An aspartate on a helix, next to a glutamate and a turn away from a leucine and an isoleucine, gave this site its character: negative charge directly beside a hydrophobic patch. The target was an HTH arsR-type domain-containing protein from Candidatus Heimdallarchaeota archaeon LC_3, and the binder was a 115-residue nanobody. All structures described here were computed models, and all binding outcomes were predictions drawn from them, not measurements.

Target sequence: MDGIILTQDRVDPKKTIVLILEDFTEATTAEIIDEAANISNECKDRVPRTLIALEKEGIVQKFISKERKAIVWKLHGSVAL

Starting nanobody: EVQLVESGGGLVQTGDSLRLSCAASGSITGILFMAWFRQAPGKQRELVARVYINGNIRYADFAKVRFTISRDTAKQTVYLQMSSLRPEDTAVYYCAVYDQYGRYWGQGTQVTVSS

Residues are numbered sequentially along each chain, not by an antibody convention. In the starting model, that aspartate, the target's D23, formed salt bridges with the binder's R50 and R103, a hydrogen bond with its Y98, and a contact with its framework residue F37. The target's E35 engaged R50, Y52 and R58 of CDR2, and its N38 met Y52, N54 and N56 of the same loop. The binder's F33 and I53 rested against the target's I39, and its L32 against the target's V11. Each mutant was made from, and compared with, the best design up to that point, called the parent.

The mutant R103->V was classed by prediction as strongly affinity-reducing. In the parent, this CDR3 arginine formed a salt bridge with the target's D23. Valine is short and uncharged and cannot make such a pair, which probably explains why the mutant could not be placed reliably on the target.

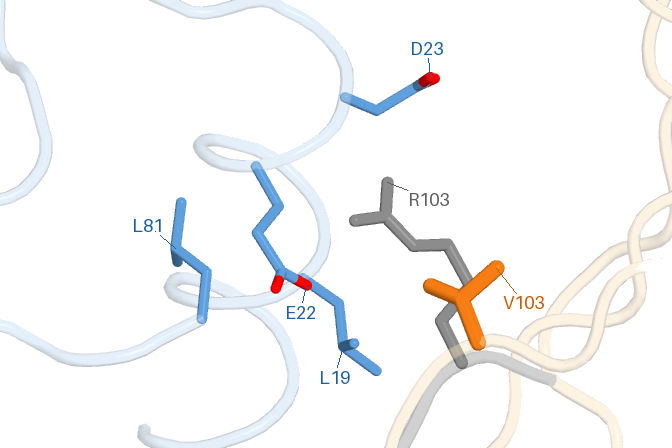
R103->V near the target's L19, E22 and D23, with the old side chain in gray, the new one in orange and target residues in blue. Each close-up shows one of several predicted models, with close polar atoms joined by dashes; a bond that most other predictions lack is treated as absent in the text.

The double substitution L32->P and N56->D severely compromised predicted affinity. L32 of CDR1 had touched the target's V11, and N56 of CDR2 had hydrogen-bonded to its N38. Proline restricts the backbone, while aspartate lacks the amide's hydrogen-bond donor and brings negative charge toward an acidic surface. No dependable complex emerged, and either substitution could have been responsible.

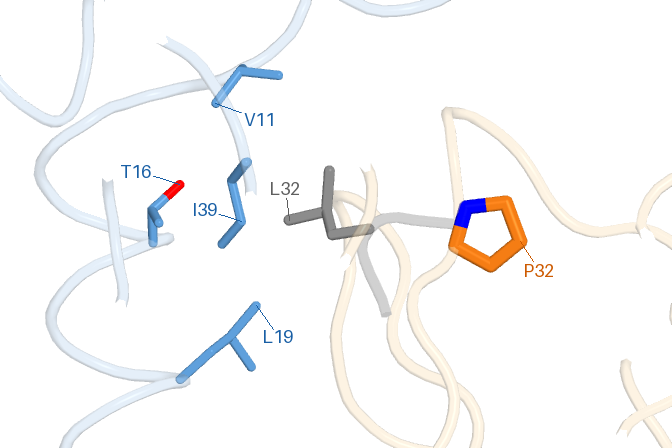
L32->P laid onto the parent's pose, with the target's V11, T16, L19 and I39.

When the binder was modified through L32->P alone, its predicted affinity fell. The binding mode was again uncertain, plausibly because proline shortened the hydrophobic reach toward the target's V11 or distorted CDR1. The loss was smaller than in the double mutant, suggesting that N56->D had done additional harm there.

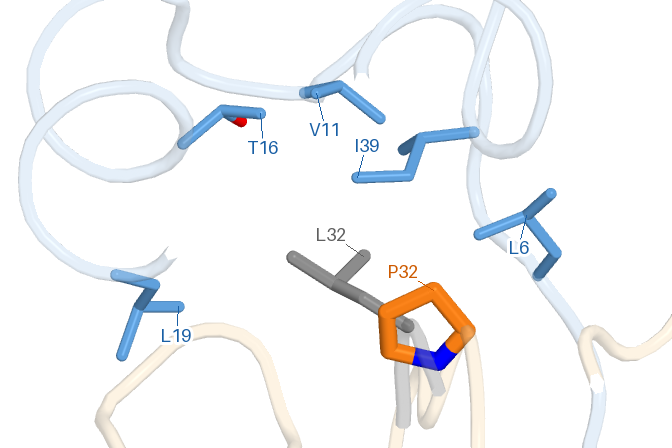
L32->P among the target's L6, V11, T16, L19 and I39.

The variant Y98->R, modeled against the target, showed a loss in affinity. The CDR3 tyrosine had both leaned against the target's D23 and hydrogen-bonded to it. Arginine might seem a natural partner for aspartate, yet the mutant found no well-defined pose. The ring's shape may have mattered more than another positive charge where the binder's R50 and R103 already converged.

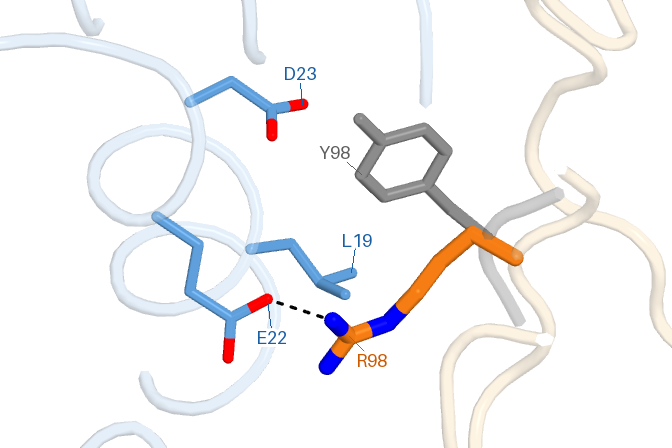
Y98->R near the target's L19, E22 and D23.

The substitutions N54->I and R103->E sharply reduced predicted affinity. N54 of CDR2 had lain against the target's N38, and R103 had paired with its D23. The model gave no trustworthy arrangement. A glutamate facing D23 would turn attraction into repulsion, consistent with the valine result, although the isoleucine's share could not be separated.

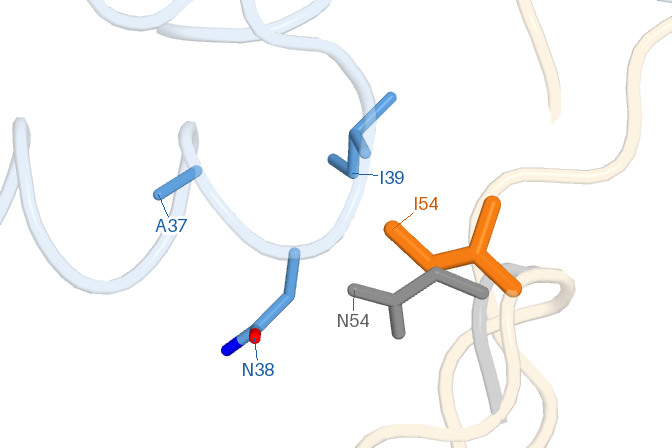
N54->I laid onto the parent's pose, with the target's A37, N38 and I39.

F33->V and G102->S were examined together, and predicted binding was essentially unaffected. In CDR1, valine preserved the phenylalanine's contact with the target's I39, so a smaller hydrophobic group apparently sufficed. In CDR3, glycine had only grazed the target's L19, and serine made no lasting contact. The binder's R103 gained a salt bridge to the target's E22, while its R50 lost the one to E35. The parent was retained.

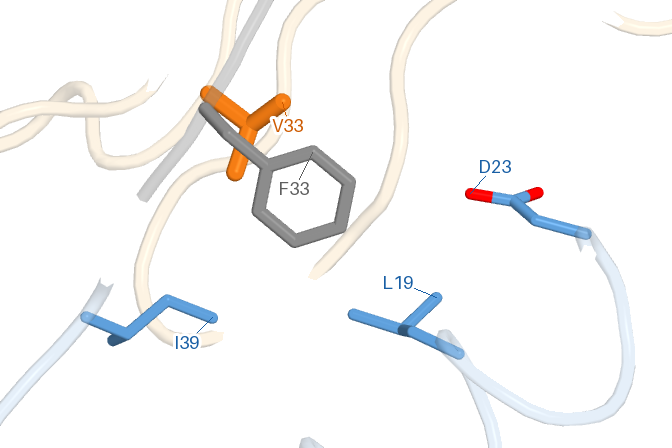
F33->V with the target's L19, D23 and I39.

The mutant carrying F33->G and Y52->G fell into the strongly affinity-reducing class by prediction. F33 had covered the target's I39, while Y52 had hydrogen-bonded to its E35 and rested against its N38. Removing both rings presumably hollowed out the interface and loosened the loops. No credible pose remained, and the two effects could not be told apart.

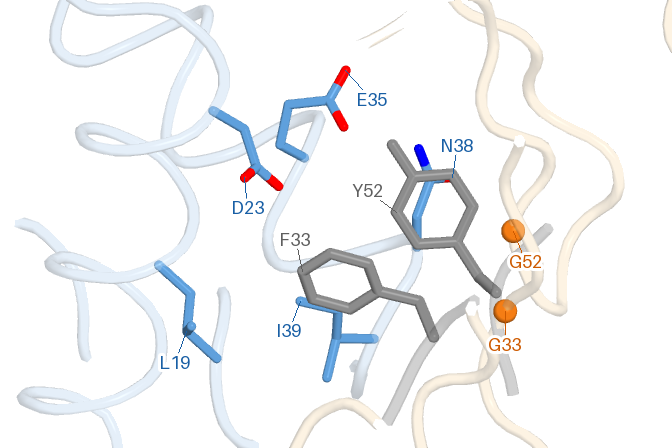
Y52->G and F33->G with the target's L19, D23, E35, N38 and I39.

The paired substitutions F33->L and N54->L compromised predicted affinity, leaving the binder's placement in doubt. The original residues had touched the target's I39 and N38, respectively. Since valine had been tolerated at position 33, suspicion fell on a nonpolar leucine beside the polar N38, but neither leucine was tested alone.

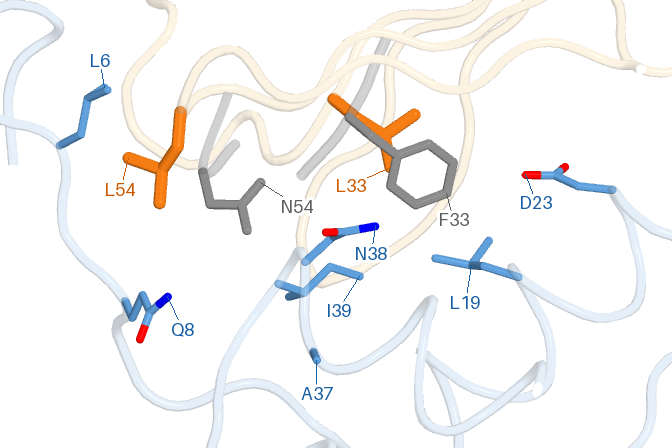
N54->L and F33->L near the target's L19, D23, N38 and I39.

With the binder altered through D99->I, predicted affinity held steady. Aspartate and isoleucine alike only brushed the target's L19, so this CDR3 position seemed too peripheral for its chemistry to count. A hydrogen bond appeared between the binder's N54 and the target's N38, as did a salt bridge between R103 and the target's E22, but neither brought a net benefit. The substitution was not kept.

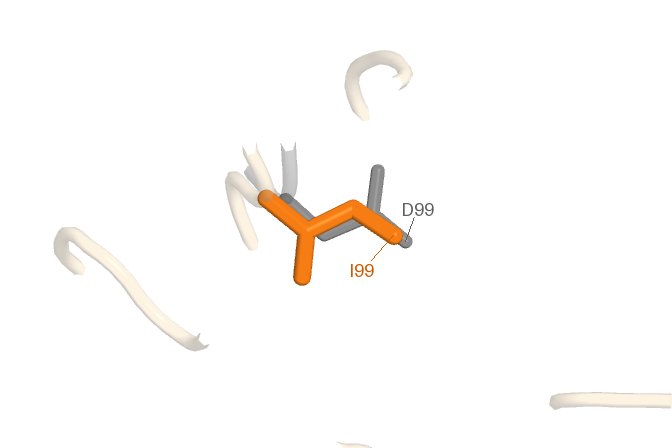
D99->I, with no target residue close enough to be drawn.

The variant Y52->K registered a large loss in predicted affinity. Lysine could in principle have paired with the target's E35, the tyrosine's hydrogen-bond partner, but the complex was no longer convincingly modeled. A flexible chain was probably a poor replacement for a flat ring that lay against the target's N38 and held its hydroxyl in position.

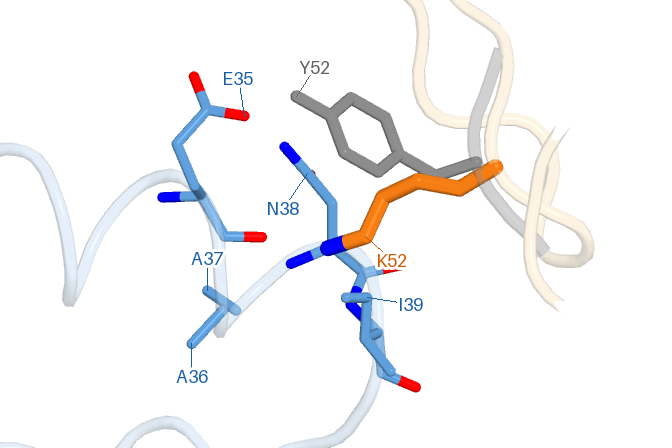
Y52->K laid onto the parent's pose, with the target's E35, N38 and I39.

The R58->K substitution enhanced predicted affinity. Lysine kept this CDR2 position's salt bridge to the target's E35, though not the arginine's close packing against it, and the binder's N54 gained a hydrogen bond to the target's N38. That bond had also appeared in the neutral D99->I mutant, so the contacts did not fully explain the gain. This mutant became the parent.

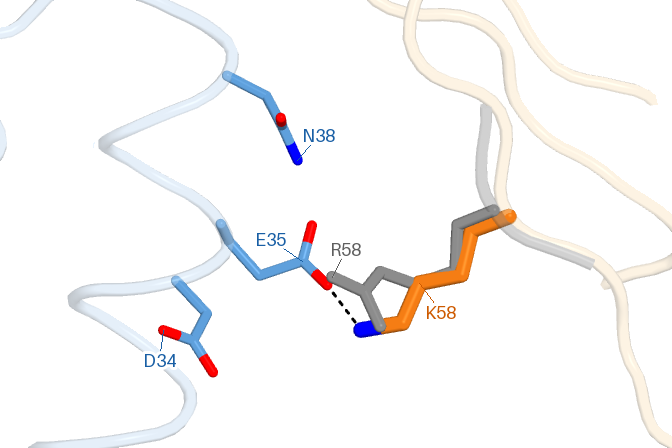
R58->K with the target's D34, E35 and N38.

G30->L and N54->T were examined next, and predicted binding was enhanced. In CDR1, leucine made glancing contact with the target's D9 and V11, where glycine had made no steady contact. Threonine hydrogen-bonded to the backbone of the target's N38 and nestled against both N38 and I39; its hydroxyl and methyl groups seemed suited to this half-polar edge. The binder's Y98 also reached the target's L19, while its L32 lost touch with I39 and its F37 with D23. Neither substitution could be credited alone, and both were carried forward.

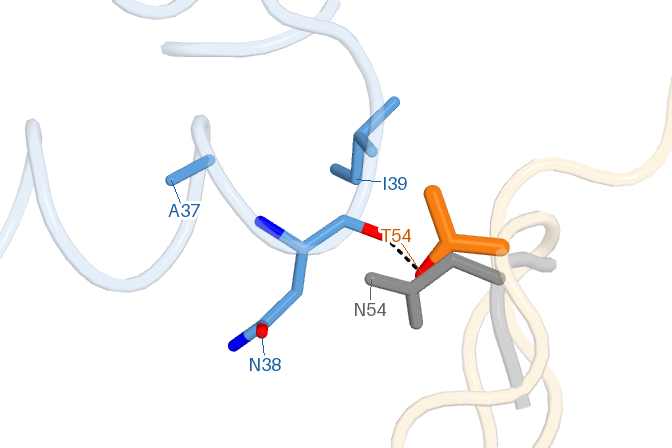
N54->T with the target's A37, N38 and I39.

The mutant I53->S with K58->H received a predicted classification of strongly affinity-reducing. In the parent, I53 lay against the target's I39, and K58 bridged its D34 and E35. Serine offers little hydrophobic surface, and histidine is shorter than lysine and mostly uncharged at neutral pH. Either deficit might account for the absence of a reliable pose.

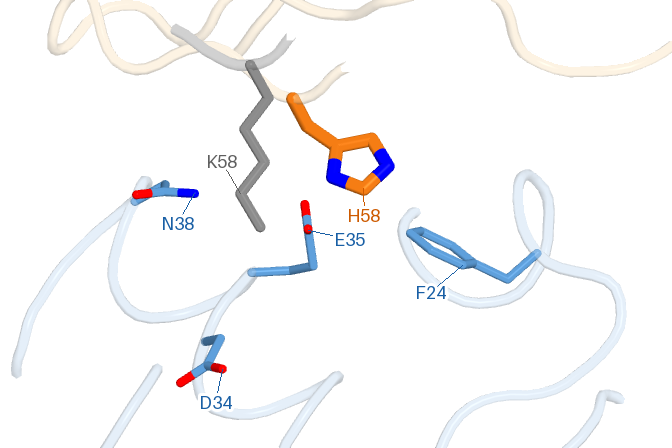
K58->H with the target's F24, D34, E35 and N38.

The R103->Y substitution badly compromised predicted affinity, and no settled binding mode was found. In this parent, the arginine paired with the target's D23, lay along E22 and hydrogen-bonded to the E22 backbone. Tyrosine offered bulk and a hydrogen-bond donor but no charge. Together with the valine and glutamate mutants, it pointed to a need for a cation here.

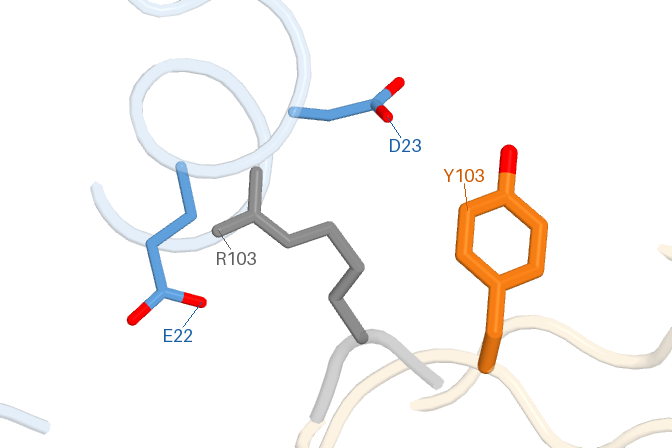
R103->Y with the target's E22 and D23.

When the binder was changed through Y52->N, its predicted affinity fell steeply and its orientation became uncertain. The tyrosine had spanned the target's N38 and I39 while hydrogen-bonding to E35. Asparagine can also form hydrogen bonds but, like glycine and lysine, it lacks the ring, which probably supplied both reach and packing surface.

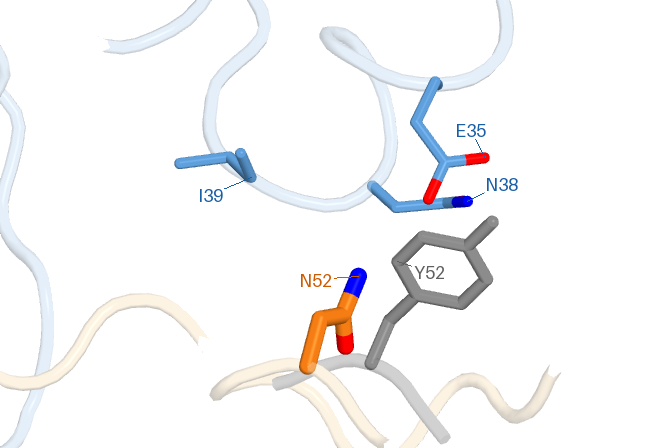
Y52->N with the target's E35, N38 and I39.

The variant Y101->G showed a large gain in predicted affinity. This CDR3 tyrosine had merely skimmed the target's K15, and glycine made no persistent contact. The new interactions arose in CDR1: the T29 backbone hydrogen-bonded to the target's R10, L30 settled against R10, and L32 met the target's T16. Removing a bulky side chain, or freeing the CDR3 backbone, may have let the binder seat more closely. This mutant became the parent.

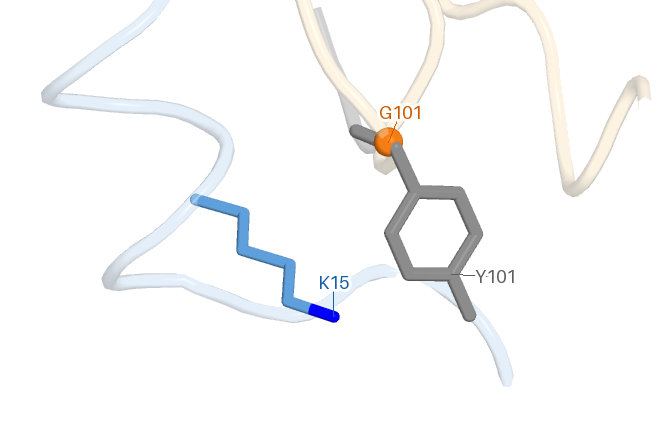
Y101->G with the target's K15.

The F33->D substitution greatly reduced predicted affinity. In the parent, the phenylalanine sat in the hydrophobic patch formed by the target's L19, I20 and I39. Aspartate gave up those contacts and came close to the like charge of the target's E35, so lost packing and repulsion probably acted together. The binder's L32 also lost T16 and L19, and its K58 lost the bridge to D34. A new contact between Q100 and the target's V11 did not compensate.

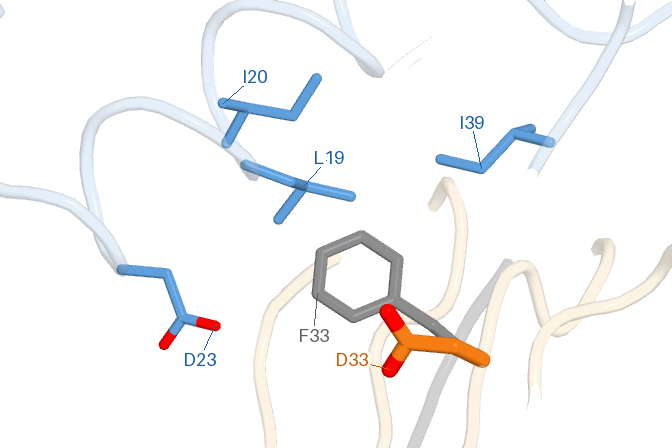
F33->D with the target's L19, I20, D23 and I39.

R50->Q and R103->K were examined in combination, and predicted binding was little affected. Glutamine surrendered the CDR2 arginine's salt bridges to the target's D23 and E35, retaining only faint contact. Lysine at 103 still paired with D23 and lay along E22, but lost the salt bridge and backbone hydrogen bond to E22. The binder's K58 also lost its bridge to the target's D34. In this combination, a cation at 103 was apparently enough for D23. The parent was retained.

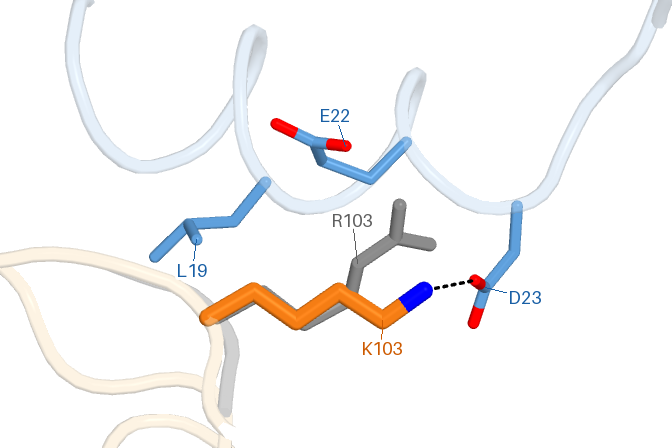
R103->K with the target's L19, E22 and D23.

The best design overall carried G30->L, N54->T, R58->K and Y101->G. It was predicted to bind far better than the starting nanobody, and its interface was modeled with confidence.

Final nanobody: EVQLVESGGGLVQTGDSLRLSCAASGSITLILFMAWFRQAPGKQRELVARVYITGNIKYADFAKVRFTISRDTAKQTVYLQMSSLRPEDTAVYYCAVYDQGGRYWGQGTQVTVSS

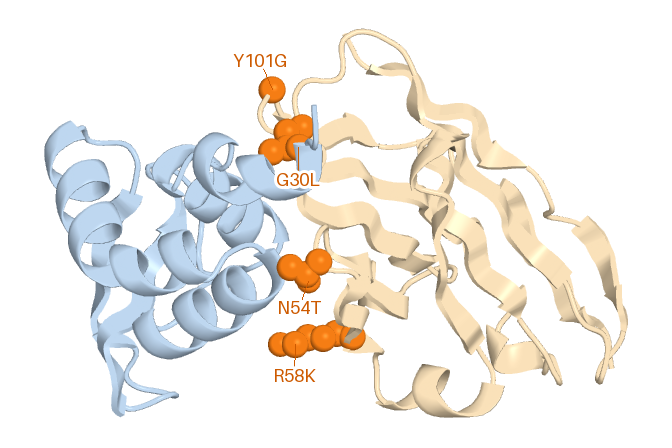
The whole final complex, with the target in pale blue, the binder in pale orange and side chains that differ from the start as orange spheres.

The predictions favored a binder that covered the target's hydrophobic patch and met the acids around it with well-placed cations. The target's E22 and D23 called for arginine or lysine at binder position 103, supported by Y98 against L19 and D23. Its D34 and E35 were better served by lysine than arginine at 58, whereas the charge of R50 appeared dispensable in the one combination tried. The patch of L19, I20 and I39 favored hydrophobic side chains at 32 and 33, and probably at 53. Around the target's E35, N38 and I39, the models preferred tyrosine at 52, with neutral hydrogen-bonding residues such as T54 and N56 beside it. Glycine at 101 accompanied added contact between CDR1 and the target's R10, whose backbone, with that of D12, also hydrogen-bonded to the binder's Q100 in the final model.

The predictions disfavored losing the positive charge at 103, replacing the tyrosines at 52 or 98 even with cations, putting proline at 32, and keeping the bulky tyrosine at 101. They also argued against acidic side chains facing this already acidic surface, most clearly at position 33.